Edits to a minibinder against a Traorella massiliensis protein

The target is the TetR-like C-terminal domain-containing protein from Traorella massiliensis.

Target sequence: MFYDFINKKCLNTDSPEEAFVYLLDSSVKNHELILKLMNSQKREQIEKLFVHATKTYLQALIENKVHDLSLNYSDVEVALNFYAFGISGLLLMYCQQKDLDTKILAKQICRFLPSQNQL

Starting binder: SEGEKIYKKFLKEFKSSVKEIIKKNKDKEDRDEALDEIIDALGRILEKFKRKIKKNNNPEAKRPLAFLAFFFMYEAFIILAAILAAEEEEEEEE

Folding the sequences together gives this model.
């Protein structure tokens, strides 16, 4: 199931919105497990990994835009950190909720992605 | 496609690494050590994936690879949570 989504959706999707819908849908399904993890002694280490993975994804989304616009890399790095922490925090916060409207939240998060805003 | 081949190799490696760590954890008395090992392994896999993304000059392949890293971390969170829960409950029939 998860691997089928990865193989079919990740290879064919140009939309981070579909990616966030999938993550949010999975979090609703696994809400109780996620709560246990976020209340564990490993929470901080796991949050750091999640931020790191989010930043990797965001960096790949904007790489062509940064290159084409000749942006200051120091400013871009700060912006990437800002978005990575912000988006990761939102995803982890809402993943602890049962009654999440995953499609609406995914759209809201995507409106704030760097690919939607000029850097 | 080349992007799909890279995906399948990375997914297989990640899945194998996670299965191995879970198998070791079933025999260990210290769950905290097992979680540390899984977290460390996930970090190494993410760094390997970042290197693959940097080497790939095809923008259309970079997004799927980056998305894969993001999903690996999320899937790993679910696996870690399942390990934490297993000490109190038996796993249901597969």
């Amino acid at each position: 199931m998860f691997y089928d989504f990865i193989n079919k959706k990740c290879l064919n999707t140009d939309s981070p919105e579909e990616a966030f819908v999938y993550l949010l849908d999975s979090s609703v399904k696994n809400h109780e497990l996620i709560l246990k993890l976020m209340n564990s002694q490993k929470r901080e280490q796991i949050e750091k990994l999640f931020v790191h993975a989010t930043k990797t994804y965001l960096q790949a989304l904007i790489e062509n835009k940064v290159h084409d616009l000749s942006l200051n890399y120091s400013d871009v790095e700060v912006a990437l950190n800002f978005y990575a922490f912000g988006i990761s925090g939102l995803l982890l916060m809402y993943c602890q909720q049962k009654d999440l409207d995953t499609k609406i939240l995914a759209k809201q998060i995507c409106r704030f992605l760097p690919s939607q805003n000029q850097l | 496609s080349e992007g799909e081949k890279i995906y399948k190799k990375f997914l297989k490696e990640f899945k194998s690494s996670v299965k191995e760590i879970i198998k070791k954890n079933k025999d260990k008395e210290d769950r905290d050590e097992a979680l540390d090992e899984i977290i460390d392994a996930l970090g190494r896999i993410l760094e390997k994936f970042k290197r693959k993304i940097k080497k790939n000059n095809n923008p259309e392949a970079k997004r799927p690879l980056a998305f894969l890293a993001f999903f690996f971390m999320y899937e790993a969170f679910i696996i870690l949570a399942a390990i934490l829960a297993a000490e109190e409950e038996e796993e249901e029939e597969e």

All structures and binding outcomes here are computed predictions, not measurements.

Mutant 1 carries p.Asp32Asn. The binder's Asp32, on helix 2, forms a salt bridge with target Lys42. For binding to the target, the edit is predicted to be neutral. Asn32 only grazes target Gln41 and Lys42, so this charge pair seems dispensable. The starting design remains the running best.

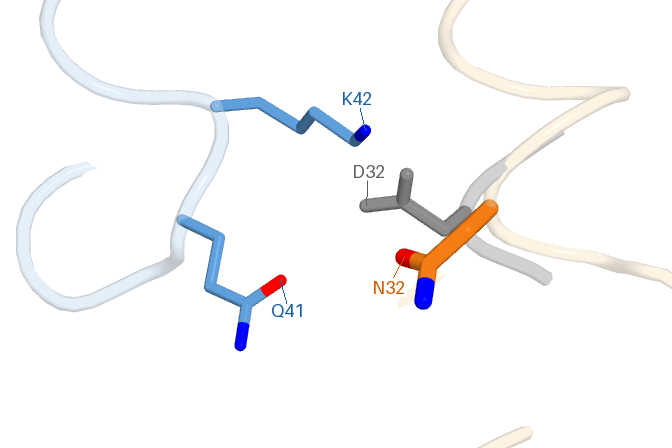
Close-up of p.Asp32Asn near target Gln41 and Lys42, with the old side chain gray, the new one orange and target residues blue. These views use one predicted model apiece and draw its polar contacts as dashes; the text goes by what most predictions agree on, which may be fewer bonds.

Mutant 2 carries p.Phe67Trp on helix 3, where Phe67 rests against target Cys10, Ala19 and Tyr57. According to the structural model, the edit leaves binding unaffected. Trp67 keeps those partners and reaches target Pro16, suggesting room for a larger ring but no reward for it. It is not kept.

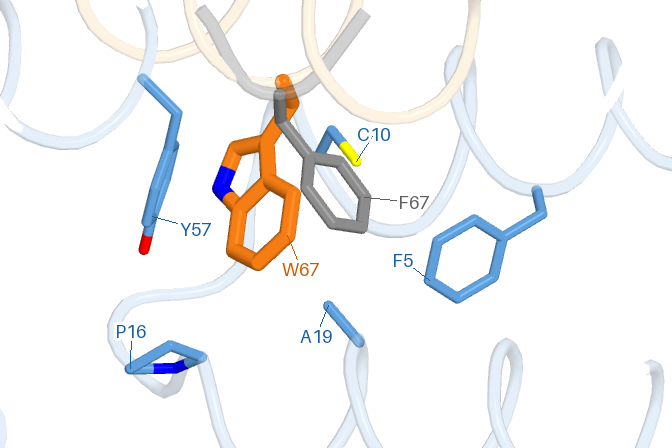
p.Phe67Trp with target Phe5, Cys10, Pro16, Ala19 and Tyr57.

Mutant 3 pairs p.Phe70Met with p.Ile78Leu, both on helix 3. Phe70 sits among target Phe20, Leu23, Phe50, Ala53, Thr54 and Tyr57, while Ile78 meets target Asn30 and Ile34. In summary, predicted binding moves in neither direction. Met70 gives up Phe20 and Phe50, and Leu78 keeps the same neighbors. Both remain hydrophobic, which may be enough. Neither is kept.

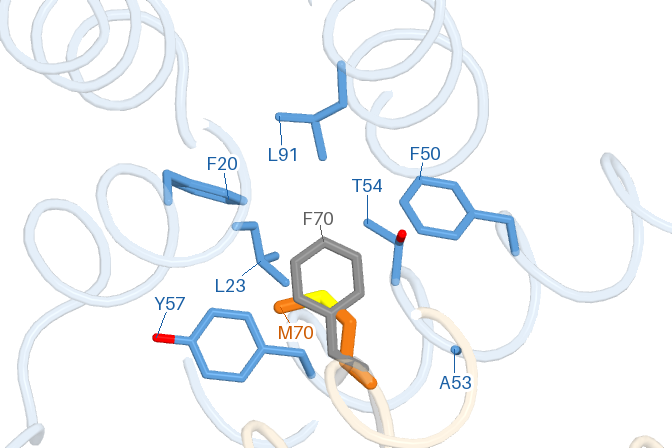
p.Phe70Met with target Phe20, Leu23, Phe50, Ala53, Thr54 and Tyr57.

Mutant 4 combines p.Tyr74Phe and p.Ala82Gln on helix 3. Tyr74 contacts target Leu23, Ser27 and Phe50 and hydrogen-bonds to the backbone of Leu23 and Ser27; Ala82 only brushes target Leu33. The predicted effect on binding is positive. Phe74 lies against target Phe2, Leu23, Ser26 and Ser27, and Gln82 settles onto Leu33. The hydroxyl's bonds may not have repaid the cost of burying it, or the longer glutamine may supply the gain. This becomes the running best.

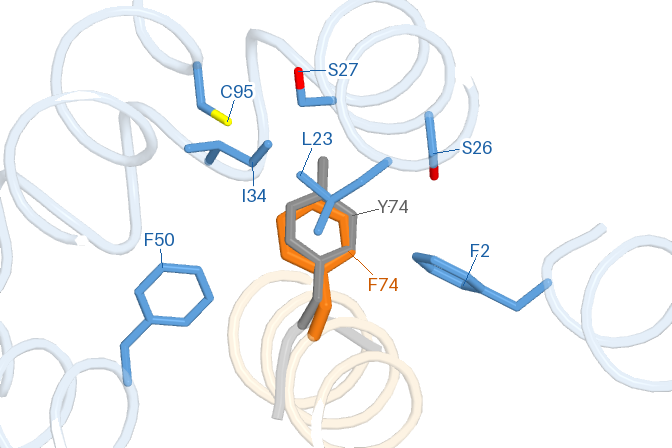
p.Tyr74Phe with target Phe2, Leu23, Ser26, Ser27 and Phe50.

Mutant 5 carries p.Tyr7Arg and p.Asp36Tyr. On helix 1, Tyr7 covers target Ile6, Cys10 and Leu11 and hydrogen-bonds to the Ile6 backbone. On helix 2, Asp36 forms a salt bridge with target Lys42. The computed call on binding is strongly unfavorable. Arg7 hardly reaches Leu11, and Tyr36 leans on target Lys42 and Gln45 without the charge pairing. A charge beside a hydrophobic patch or the lost bridge could be responsible. Both edits are dropped.

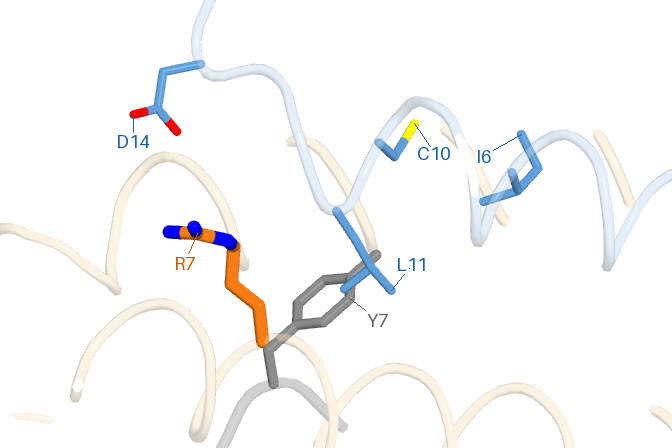
p.Tyr7Arg with target Ile6, Cys10, Leu11 and Asp14.

Mutant 6 joins p.Phe67Met and p.Glu88Ser on helix 3. Phe67 now touches target Cys10, Pro16, Ala19 and Tyr57, while Glu88 skims target Lys36. In the model, this variant seems to bind about as strongly as the running best. Met67 retains Cys10 and Tyr57, and Ser88 stays marginal. As with tryptophan, position 67 appears tolerant of another sizable hydrophobe. Neither edit is kept.

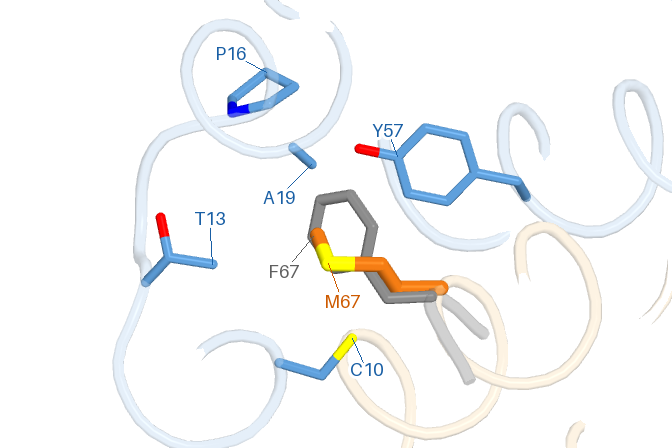
p.Phe67Met with target Cys10, Pro16, Ala19 and Tyr57.

Mutant 7 carries p.Leu11Ser on helix 1, where the binder's Leu11 touches target Ile6. For binding, the edit is predicted to be neutral. Ser11 makes only glancing contact with target Asn7, so the leucine probably contributes little. The running best stands.

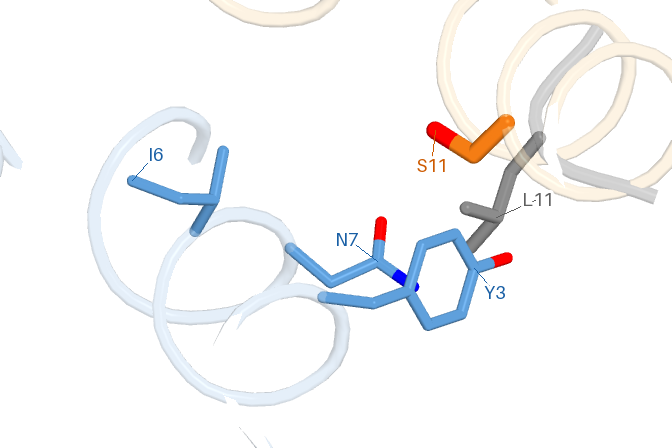
p.Leu11Ser with target Tyr3, Ile6 and Asn7.

Mutant 8 combines p.Leu46His on helix 2 with p.Phe70Leu on helix 3. Leu46 contacts target His52 and Ala53; Phe70 contacts target Phe20, Leu23, Phe50, Ala53 and Thr54. According to the structural model, the pair increases binding. His46 keeps its neighbors and adds a hydrogen bond to target Thr56, while Leu70 trades Phe20 for Tyr57. Histidine may suit this partly polar patch, and leucine may fit the neighboring hydrophobic one more snugly, but their shares cannot be separated. This becomes the running best.

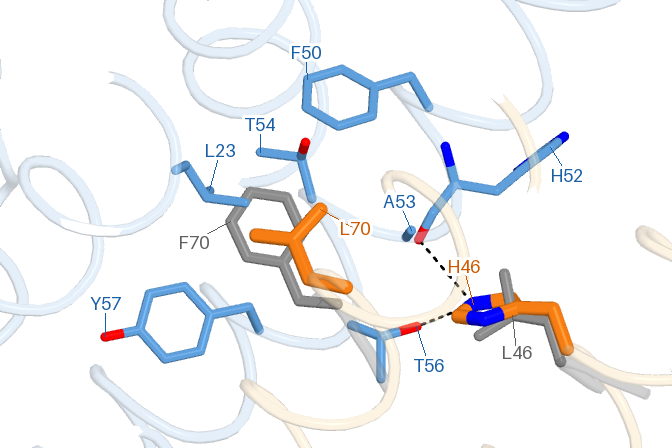
p.Leu46His and p.Phe70Leu with target Leu23, Phe50, His52, Ala53, Thr54, Thr56 and Tyr57.

Mutant 9 carries p.Tyr7Leu and p.Arg63Met. Tyr7 touches target Cys10 and Leu11. Arg63, on helix 3, lies along target Ala60 and Leu61 and hydrogen-bonds to the Leu61 backbone. In summary, predicted binding holds level. Leu7 keeps only Leu11, while Met63 spreads across target Tyr57, Ala60, Leu61 and Asn64. Wider nonpolar contact may offset the lost bond. Neither edit is kept.

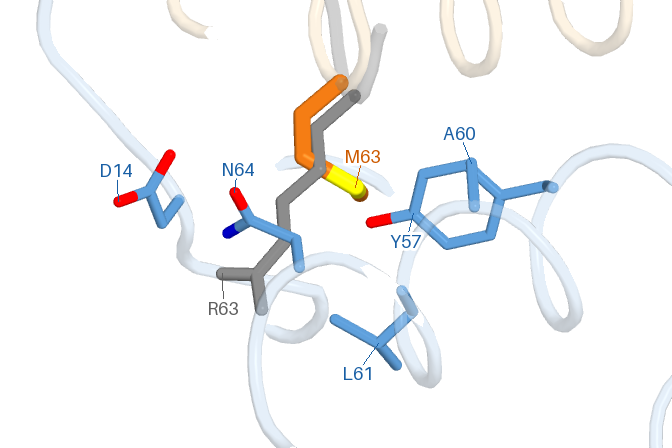
p.Arg63Met with target Tyr57, Ala60, Leu61 and Asn64.

Mutant 10 pairs p.His46Tyr with p.Phe74Ala. His46 touches target His52 and Ala53 and hydrogen-bonds to target Thr56; Phe74 sits among target Leu23, Ser26, Ser27 and Ile34. The predicted effect on binding is negative. Tyr46 preserves the histidine's contacts and adds a bond to the His52 backbone, whereas Ala74 scarcely reaches Leu23. The space vacated by the phenyl ring is the likelier cause, though untested alone. Both are dropped.

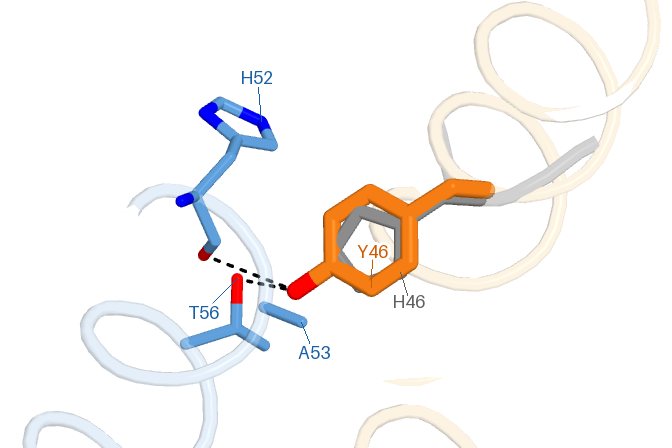
p.His46Tyr with target His52, Ala53 and Thr56.

Mutant 11 carries p.Pro64Gly and p.Ala81Tyr on helix 3. Pro64 lightly touches target Cys10, and Ala81 rests on target Leu33. The computed call on binding is unfavorable. Gly64 grazes target Leu11, Tyr81 meets target Leu37 instead of Leu33, and the binder's Ala85 and Glu88 lose their hold on target Lys36. The ring may push this end of the helix away, or glycine may loosen the other end. Both are dropped.

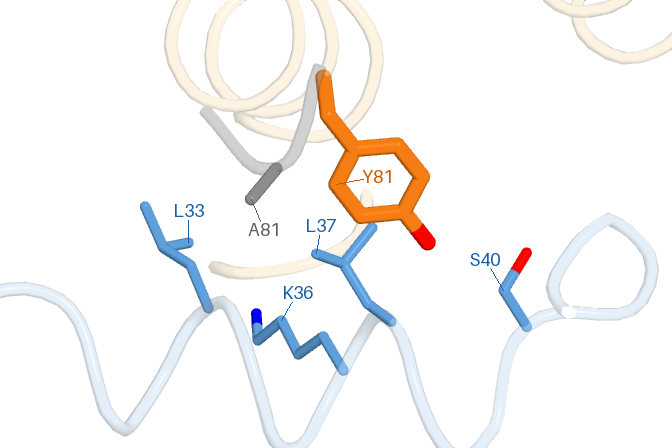
p.Ala81Tyr with target Leu33, Lys36, Leu37 and Ser40.

Mutant 12 carries p.Tyr7Asn, replacing the ring that contacts target Cys10 and Leu11. In the model, the variant seems to bind about as strongly as the running best. Asn7 still meets Leu11. The ring thus appears unnecessary, which shifts suspicion in mutant 5 toward Tyr36 or the arginine itself. The edit is not kept.

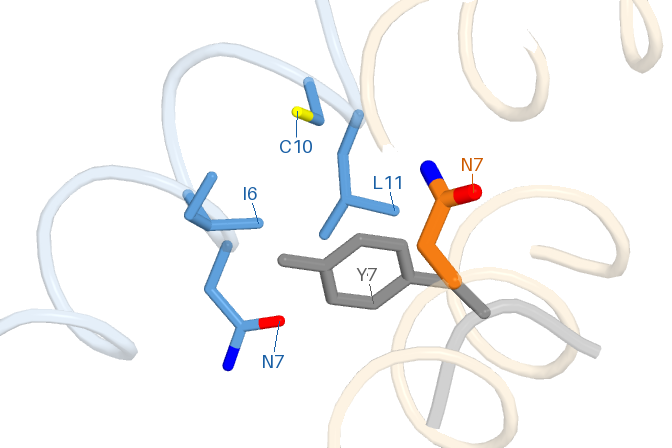
p.Tyr7Asn with target Ile6, Asn7, Cys10 and Leu11.

Mutant 13 carries p.Asp32Thr, at the aspartate still paired with target Lys42. For binding, the edit is predicted to be beneficial. Thr32 only skirts Lys42, while on helix 1 the binder's Glu4 and Tyr7 gain contact with target Tyr3. Asparagine also removed the charge, without benefit, so the local contacts do not explain the gain; a small shift in pose may contribute. This becomes the running best.

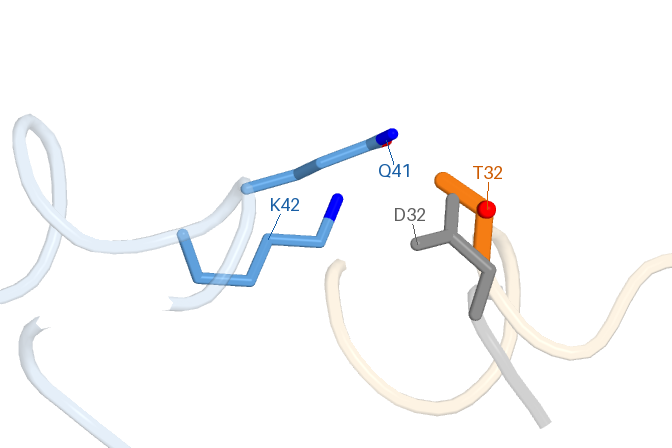
p.Asp32Thr with target Gln41 and Lys42.

Mutant 14 combines p.Leu42Tyr on helix 2 and p.Leu68Phe on helix 3. Leu42 touches target Leu49, and Leu68 touches target Ile6. According to the structural model, the pair decreases binding. Both rings keep those partners and Phe68 adds target Tyr3, but the binder's Ile39 loses target Ile46 and its Phe67 loses target Phe20. Extra bulk at either site may disturb nearby packing. Both are dropped.

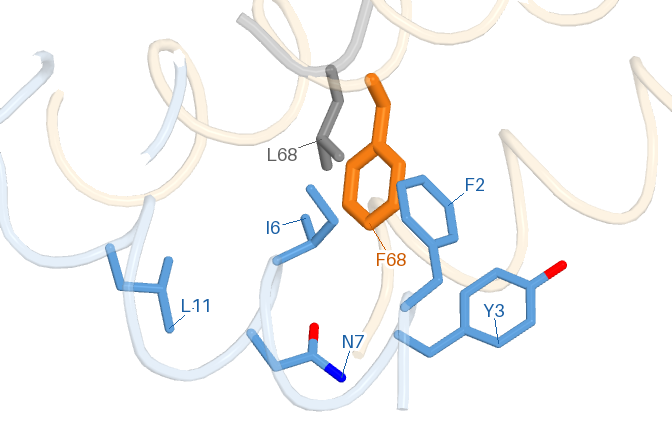
p.Leu68Phe with target Phe2, Tyr3, Ile6, Asn7 and Leu11.

Mutant 15 carries p.Lys24Glu on helix 1, where Lys24 has no lasting contact with the target. In summary, predicted binding moves sharply downward. Glu24 makes no lasting contact either, though the binder's Glu4 and Tyr7 leave target Tyr3. The contacts do not account for so large a loss; reversing the charge might unsettle the binder's own fold. The edit is dropped.

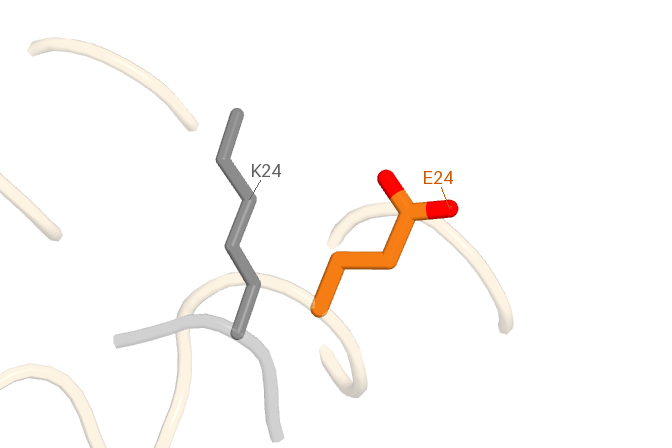
p.Lys24Glu, with the old binder laid onto the new pose and no target residue close enough to draw.

Mutant 16 pairs p.Asp36Tyr with p.Ala81Leu. Asp36 bridges to target Lys42, and Ala81 rests on target Leu33. The predicted effect on binding is strongly negative. Tyr36 touches Lys42 without a salt bridge, Leu81 reaches target Asn30, Leu33 and Ile34, and the binder's His46 loses target Thr56. Tyr36 recurs from mutant 5 and added bulk at 81 from mutant 11, so either could be at fault. Both are dropped.

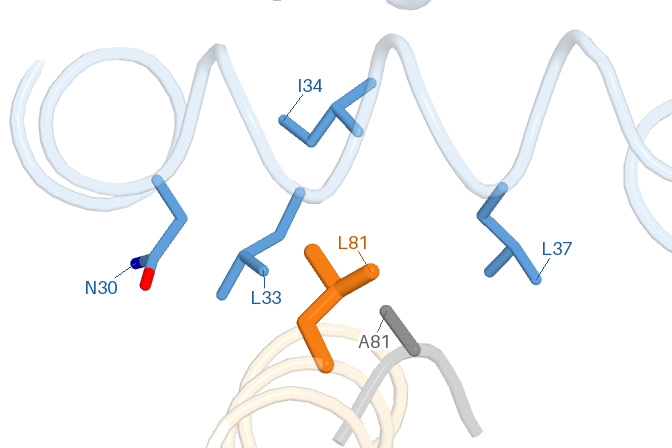
p.Ala81Leu with target Asn30, Leu33, Ile34 and Leu37.

Mutant 17 carries p.Gly43Ala on helix 2, where Gly43 is just within reach of target Leu49. The computed call on binding is neutral. Ala43 is equally marginal, so the added methyl apparently neither clashes nor helps. It is not kept.

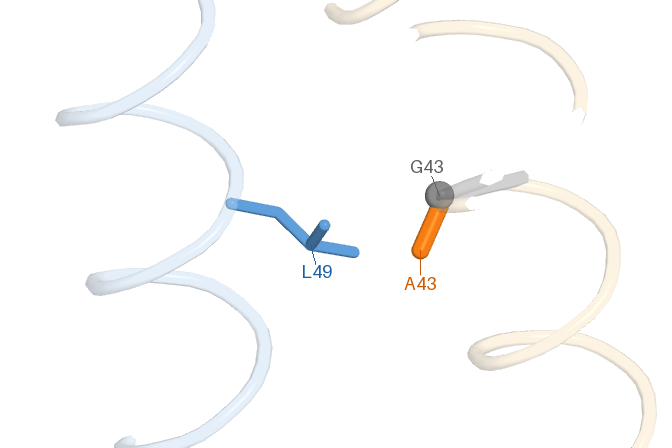
p.Gly43Ala with target Leu49.

The overall best is mutant 13, which accumulates p.Asp32Thr, p.Leu46His, p.Phe70Leu, p.Tyr74Phe and p.Ala82Gln. It is predicted to bind far better than the starting design, with a confidently modelled interface.

Final binder: SEGEKIYKKFLKEFKSSVKEIIKKNKDKEDRTEALDEIIDALGRIHEKFKRKIKKNNNPEAKRPLAFLALFFMFEAFIILAQILAAEEEEEEEE

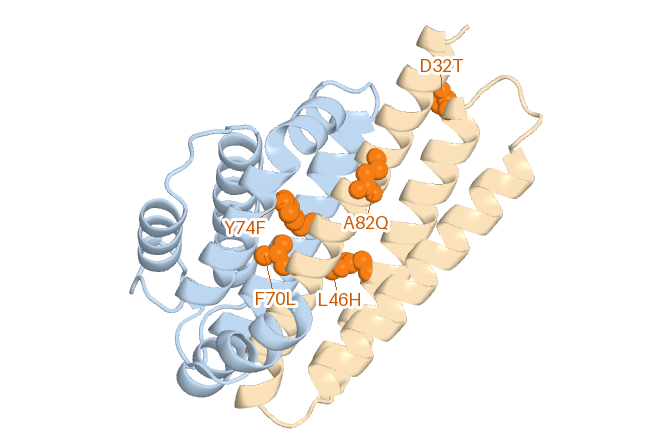
The whole final complex, with the target pale blue, the binder pale orange and side chains that differ from the start as orange spheres.

The predictions favor a hydrophobic face on the binder's helix 3, where Phe67, Leu70, Phe71, Met73, Phe74 and Phe77 cover a target surface including Leu23, Ile34, Leu37, Leu49, Phe50 and Tyr57. Position 67 accepts several large hydrophobes. The preferred pairings are leucine at 70 with histidine at 46, which hydrogen-bonds to target Thr56, and phenylalanine at 74 with glutamine at 82, which meets target Leu33. Helix 2 adds nonpolar contact through Leu35, Ile39 and Leu42.

At the edges, the binder's Asp36, Lys62 and Glu88 pair with target Lys42, Glu63 and Lys36, respectively. The predictions favor keeping Asp36, whereas position 32 does better as threonine, and binder positions 7, 11 and 88 tolerate smaller polar residues. They disfavor glutamate at 24, despite its distance from the target. Tyrosine at 36, bulk at 81, alanine at 74, arginine at 7, glycine at 64 and rings at 42 and 68 also look best avoided, although each was seen only alongside another edit.